Student: The target is shikimate kinase from Lapidilactobacillus.

Target sequence: MAIILIGFMGAGKTTLARTLAQQHRLTFIDTDELLGRQFQTTTGNLFNQVGEEKFRRLEFETLRQTLSTDVPIVATGGGIIESSESRRLLQQAATVFWLNVDYSTCYRRIAADTTRPLVTQSTSDALYQRFCQRESIYRQVATHEITATKKSPRQLAEEIWQLKTS

Starting minibinder: MSEAEKAYEEFVEALKNGADEEELRKMQRKILELAEEEGLDPEEVNYAIYAPPIVYFLKRYGLLQ

In silico complex, binder last:
Amino acid sequence: MAIILIGFMGAGKTTLARTLAQQHRLTFIDTDELLGRQFQTTTGNLFNQVGEEKFRRLEFETLRQTLSTDVPIVATGGGIIESSESRRLLQQAATVFWLNVDYSTCYRRIAADTTRPLVTQSTSDALYQRFCQRESIYRQVATHEITATKKSPRQLAEEIWQLKTS
Amino acid sequence: MSEAEKAYEEFVEALKNGADEEELRKMQRKILELAEEEGLDPEEVNYAIYAPPIVYFLKRYGLLQ
């Protein structure tokens, strides 16, 4: 029964998954990393190459197949909840953790990521609107909300582990 | 060739020959145990053992070439 991490881009899902795996001598899969390895590119580039519709299909099938394995920890992309099929998979899962990070923190992390040219976007307002839209869906889909404000990855991993094992 | 590499080659061969999911999972757990004993990078091993079944499915359903 996998621990599944959802949350906005820049929330730190992959770092948290890695920390959790290291603390408990477990493995993890980041579904965006898995896709990127298969196509030898970033998922951002893949999205641009194949378009949203095909990307959401690839994303859904990758999630479904990952959850059919016995991998104990799964980190997902920020857009995983955009597909109704992926939302249904997540709602059927027992342990979906929403890593709730405030917008300003996510934005700073996205802006620092040199693979995401935020300078080419017209406004941060569009990104904020996406954050707000997705926030309501993460809340609806998740079984647990983890407030990440002023907590280290180690503290967050401990919190998740206690919730899973209680 | 290390024990983990030998186990991985057996796993790839079993996948090509259509081994069932329970058998594949048993092989994956063995690879993880051997890789840990040998001090191999756990993230690289993790993506190596979980990607092939996923890739096979994506190719079978026309989602990957």

All effects on binding discussed here, and the structures behind them, come from computation rather than measurement.

What happens with L32V and L58K in the binder?

Tutor: This candidate ranks worse than the start. In the binder's second helix, L32 rests against target T27, while L58 in the third only grazes target E61. With both substituted, the model cannot place the binder reliably, and neither can be singled out.

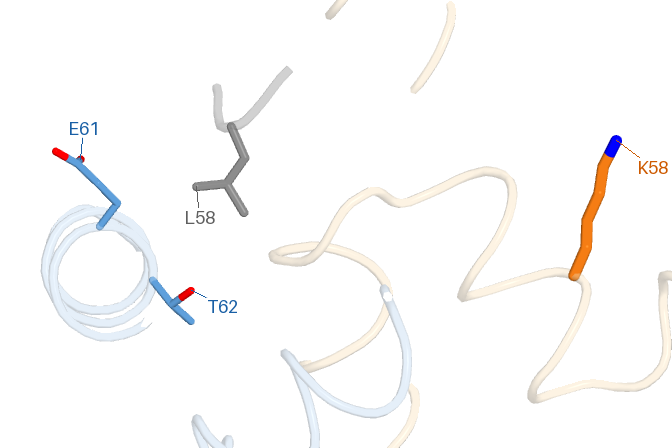
L58K near target E61 and T62, overlaid on the earlier pose, with the old side chain gray, the new one orange and target residues blue. The close-ups each come from a single predicted structure, whose polar contacts are dashed; the discussion ignores those that don't recur across predictions.

Student: What about Y47D with A51H?

Tutor: It also ranks worse. Y47, in the third helix, lies against target I29, E33, L34 and R37 and hydrogen-bonds to the backbone of D30. A51 just brushes target L34 and Q38. The new pose is uncertain, but aspartate would lose the ring's broad surface and bring negative charge near target D30 and E33.

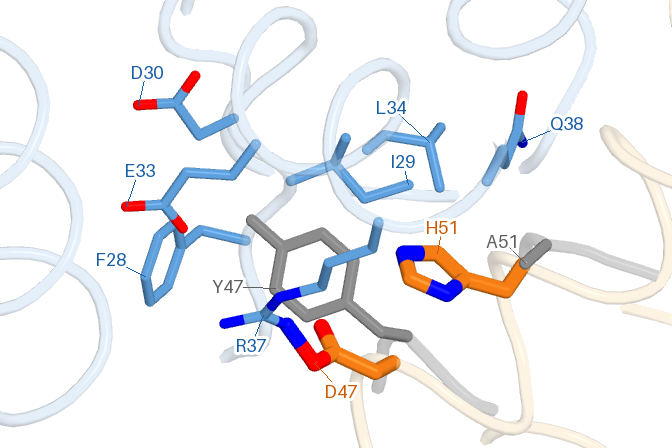
Y47D and A51H with target I29, D30, E33, L34, R37 and Q38.

Student: And Y47K alone?

Tutor: The substitution is computed to be unfavorable, and no dependable pose emerges. Lysine might complement those acidic target residues, but it probably cannot replace a flat ring that also positions a hydrogen-bonding hydroxyl.

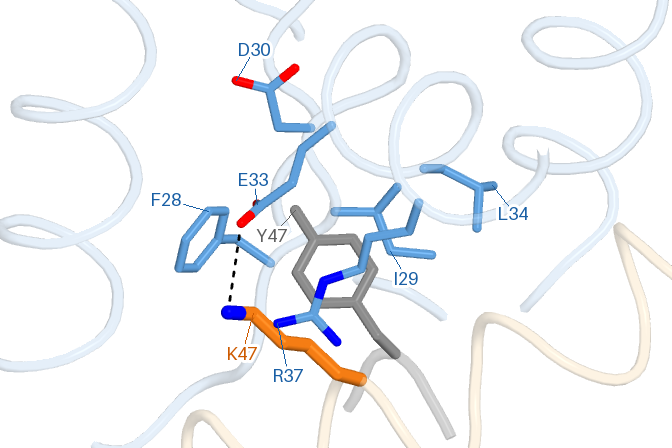
Y47K with target I29, D30, E33, L34 and R37.

Student: How does E43K with Y47L do?

Tutor: It underperforms in silico. The binder's placement is again unresolved. E43K reverses a charge that forms a salt bridge with target R18, and leucine lacks Y47's hydroxyl, so either could contribute.

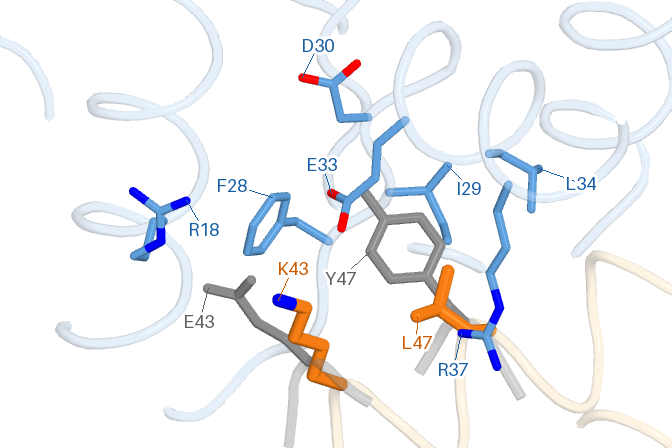
Y47L and E43K with target R18, F28, I29, D30, L34 and R37.

Student: Suppose Y47L comes with E36Y.

Tutor: By the model, that candidate is less likely to bind. E36Y removes the charge that pairs with the target's R25, and again the complex is uncertain. Both leucine candidates hint that hydrophobicity alone is insufficient at 47, though neither isolates it.

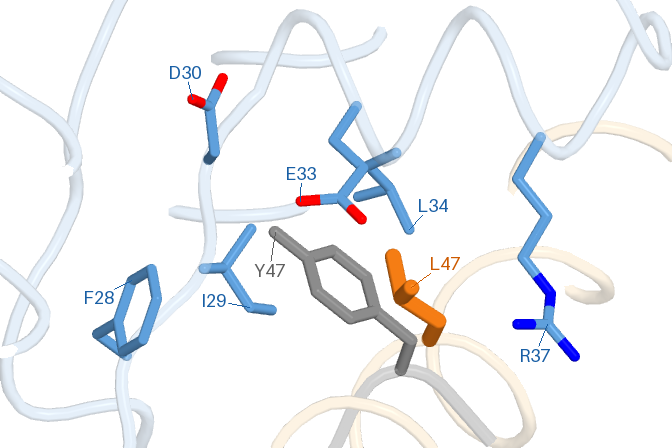
Y47L with target I29, D30, E33, L34 and R37.

Student: What does Y50L do?

Tutor: The modelled interaction gets stronger, making this the current lead. In the third helix, the tyrosine touches target I29, T69 and V71; leucine keeps I29 and T69 and trades V71 for L34. A smaller hydrophobic side chain may let the helix settle differently. Binder E21 gains a salt bridge to target R64, although binder N46 loses its hydrogen bond to the target F28 backbone.

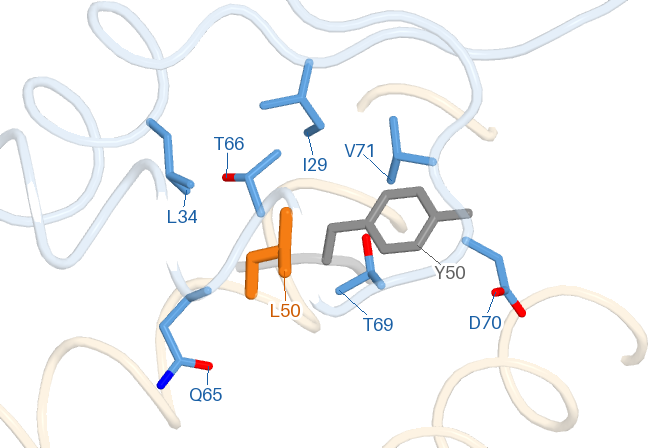
Y50L with target I29, L34, T69 and V71.

Student: On that background, what about A51M and L63W?

Tutor: The pair outperforms the current lead in silico, and both carry forward. Methionine adds target R37 to alanine's contact with Q38. In the binder's closing loop, tryptophan spreads across target K54, R57 and L58, where leucine reaches only R57. Both plausibly cover more nonpolar surface, including the hydrocarbon stems of charged side chains, but their contributions cannot be separated.

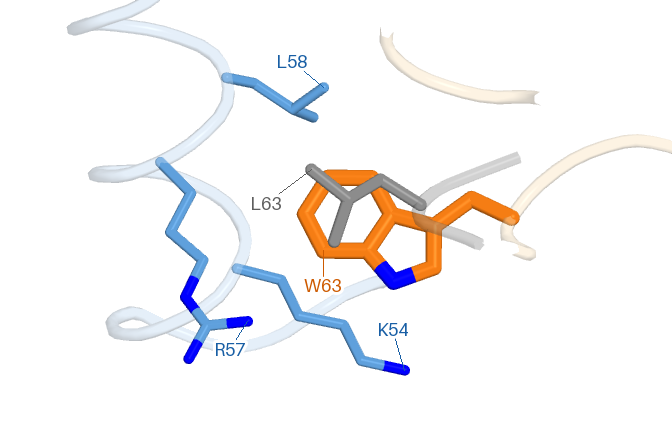
L63W with target K54, R57 and L58.

Student: How about E21D with L50I?

Tutor: That ranks worse. Aspartate, shorter than glutamate, loses the second helix's salt bridge to target R64. Isoleucine keeps target I29 and L34 but gives up Q65 and T66, which L50 touches in the current lead. Reach may matter at 21, branching at 50, or both.

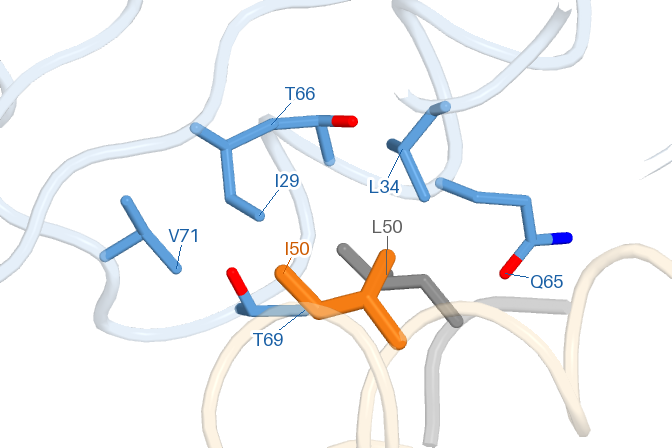
L50I with target I29, L34, Q65 and T66.

Student: What comes of E44R?

Tutor: The modelled interaction gets weaker. E44, early in the third helix, forms a salt bridge with target R37, whereas arginine makes only glancing contact. Replacing attraction with like charges is the likely cost.

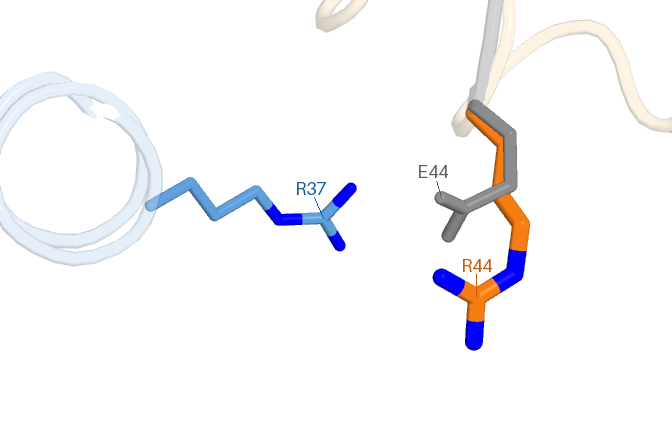
E44R with target R37.

Student: And R25K in the binder?

Tutor: It ranks far worse. From the second helix, this arginine rests against target S68 and hydrogen-bonds to its backbone and to Q65. Lysine merely skims target S68 and T69. Since the charge is unchanged, arginine's longer reach and broad hydrogen-bonding group seem to be what matter.

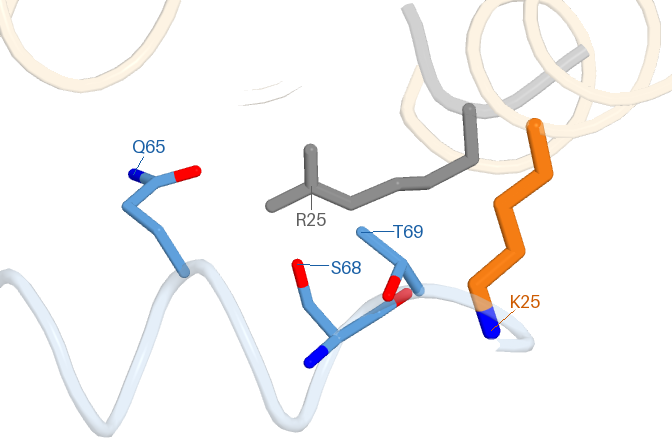
R25K with target Q65, S68 and T69.

Student: What about P42L with I54L?

Tutor: Together they are computed to be unfavorable. Both lie in the third helix. P42 touches target T27, while its replacement finds no lasting partner. I54 nestles among target L34, Q38 and T62, and leucine retains only Q38. Isoleucine's shape may suit that site better, though losing the proline could also be responsible.

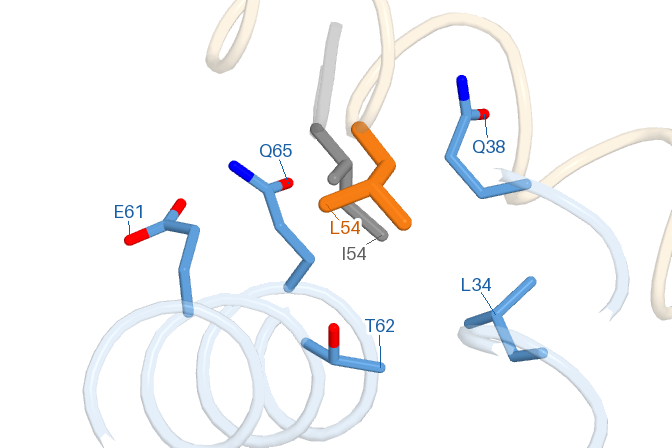
I54L with target L34, Q38 and T62.

Student: How do Y47L and W63Y fare together?

Tutor: They underperform by a wide margin in silico, and the model finds no trustworthy arrangement. Y47's ring and its hydrogen bond to target D30 are removed, and a smaller ring replaces the tryptophan covering target K54, R57 and L58. This fits the earlier results at 47, leaving the effect of W63Y unknown.

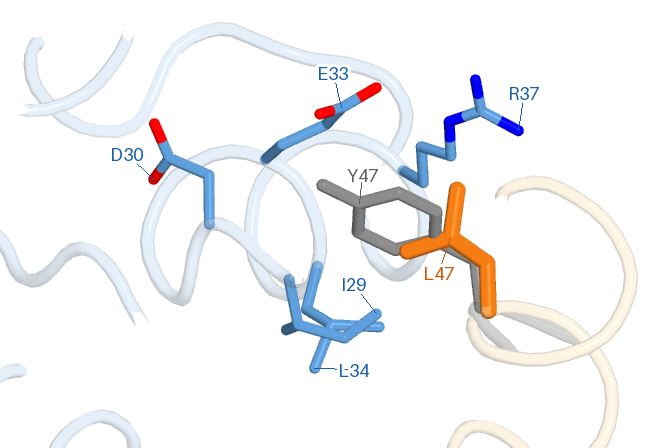
Y47L with target I29, D30, E33, L34 and R37.

Student: And E43L with F57M?

Tutor: The modelled interaction gets much weaker. Leucine actually meets target F28 more closely than E43 does. But F57, late in the third helix, rests against target E61, whereas methionine only brushes E61, R64 and Q65. Losing the rigid ring may hurt, as may losing the charge at 43.

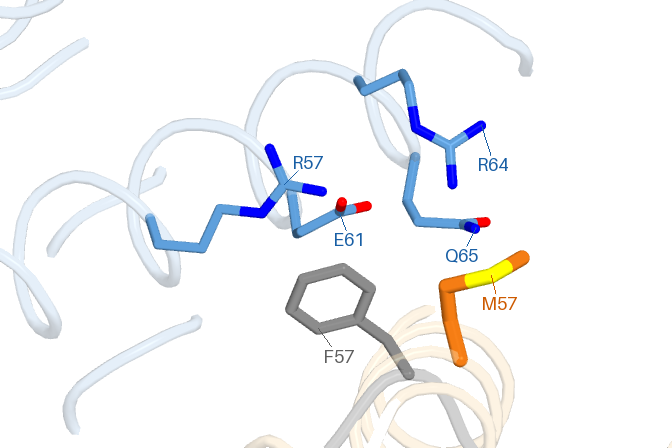
F57M with target E61, R64 and Q65.

Student: What happens with R25P and I54Q?

Tutor: This candidate is far less likely to bind, by the model. Its pose is unresolved, so I can only infer why. Proline cannot make arginine's hydrogen bonds to target Q65 and S68 and may distort the second helix. Glutamine puts a polar group where I54 meets target L34, Q38 and T62.

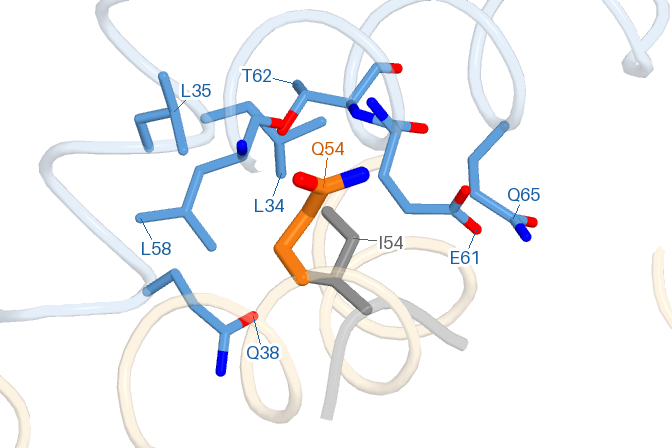
I54Q with target L34, Q38 and T62, overlaid on the earlier pose.

Student: What about F57Y?

Tutor: It ranks far better and becomes the current lead. Tyrosine keeps the contact with target E61 and adds Q65. Nearby, binder I54, V55 and L58 gain contacts with target Q65, Q38 and E61 respectively, though some others are lost. A ring with a polar tip plausibly suits these polar surroundings, but no new hydrogen bond appears to explain so large a gain.

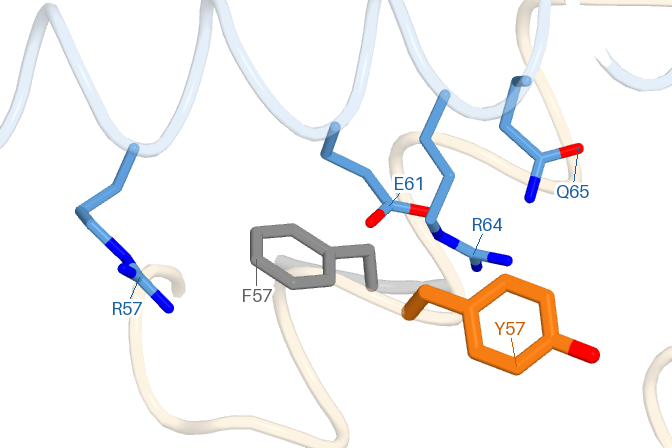
F57Y with target E61, R64 and Q65.

Student: How does Y57G with L64H compare?

Tutor: It is computed to be strongly unfavorable. Glycine gives up the ring's packing against target E61 and Q65 and may loosen the helix. In the closing loop, histidine loses L64's hydrophobic contact with target F39. Either loss could matter.

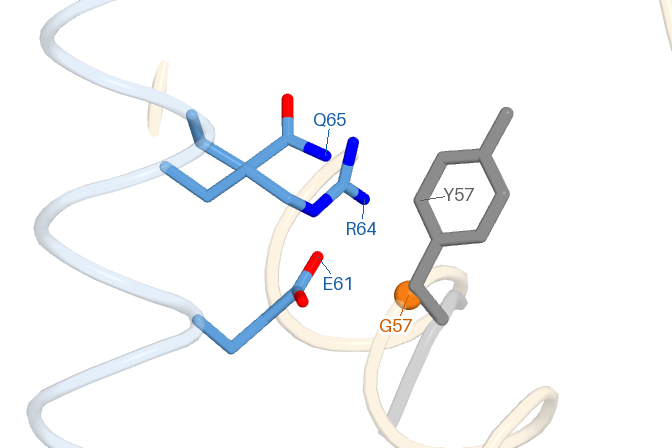
Y57G with target E61, R64 and Q65.

Student: And N46Y?

Tutor: It underperforms in silico. In the third helix, N46 hydrogen-bonds to target T27 and touches I29. Tyrosine lies across target T27, I29 and V71 and bonds to the V71 backbone instead. However, binder R29 loses its salt bridge to target D70, and binder P42 and V55 lose contact with target T27 and Q38. Those losses may offset the ring's gains.

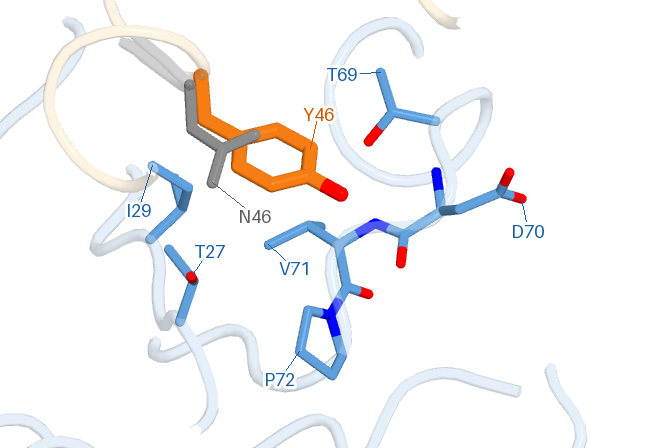
N46Y with target T27, I29, D70 and V71.

Student: What if N46Y is combined with L40K?

Tutor: That candidate ranks better and becomes the current lead, keeping both. Y46 makes the same contacts as before, and the R29 and P42 contacts are still lost, but V55 stays against target Q38. L40K accounts for the difference from N46Y alone, yet neither leucine nor lysine at this loop position holds a contact with the target. The effect is presumably indirect, and the contacts leave it largely unexplained.

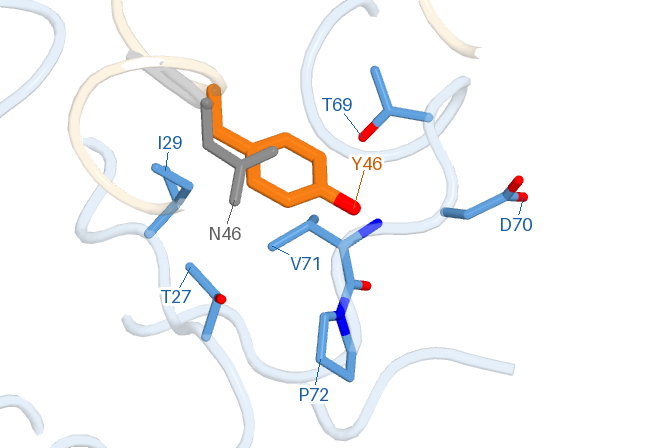
N46Y with target T27, I29, D70 and V71.

Student: What do R29H and V55Y do?

Tutor: The modelled interaction gets weaker. In the second helix, histidine hydrogen-bonds to target D70, which R29 now scarcely reaches. But tyrosine at 55 only grazes target Q38, where valine fits closely. Binder Y46 also loses its bond to the target V71 backbone, and M51 and I54 lose target L34 and Q65 respectively. The bulky ring may shift the helix, though its effect is not isolated.

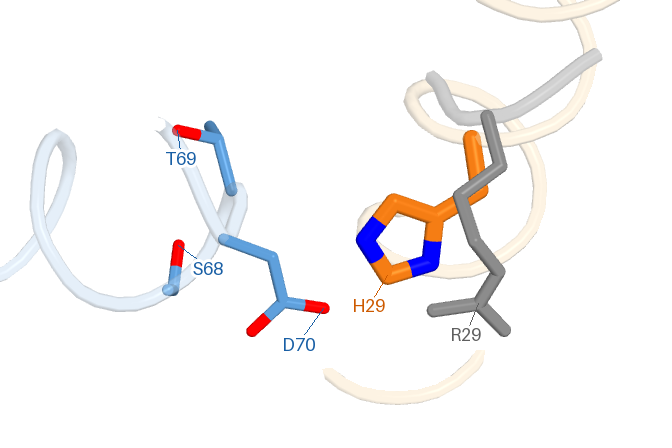
R29H with target S68, T69 and D70.

Student: Which design is best overall?

Tutor: The one carrying L40K, N46Y, Y50L, A51M, F57Y and L63W. It ranks far better than the start, and its interface is predicted with confidence.

Final sequence: MSEAEKAYEEFVEALKNGADEEELRKMQRKILELAEEEGKDPEEVYYAILMPPIVYYLKRYGWLQ

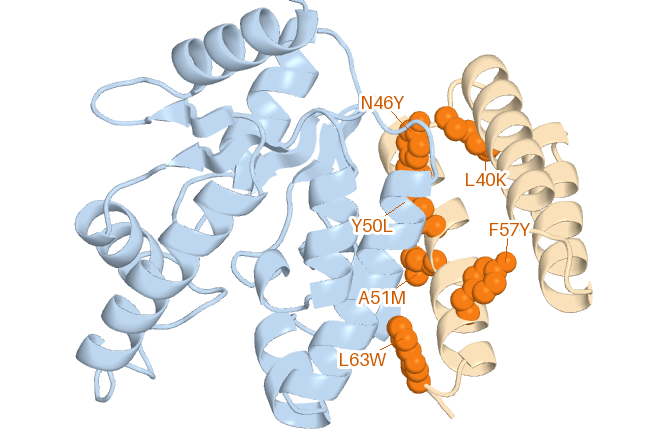
The final complex, with the target pale blue, the binder pale orange and side chains that differ from the start as orange spheres.

Student: So what does this target want from a binder?

Tutor: The predictions favor a helix laid across target I29 and L34, with tyrosine at binder position 47 reaching the target D30 backbone. Beside it they favor hydrophobic side chains of particular shapes: leucine at 50, methionine at 51, isoleucine at 54 and valine at 55. Tyrosine suits 57, against target E61, while W63 and L64 cover target R57 and F39. Tyrosine at 46 helps only in company with K40. Around the edges, they favor binder R25 beside target S68, and glutamates at 21 and 44 facing target R64 and R37.

They argue against replacing Y47, putting lysine at 25 or placing positive charge at 44. With less certainty, because the substitutions came in pairs, they also disfavor removing the ring at 57, exchanging leucine and isoleucine at 50 or 54, and adding bulk at 55.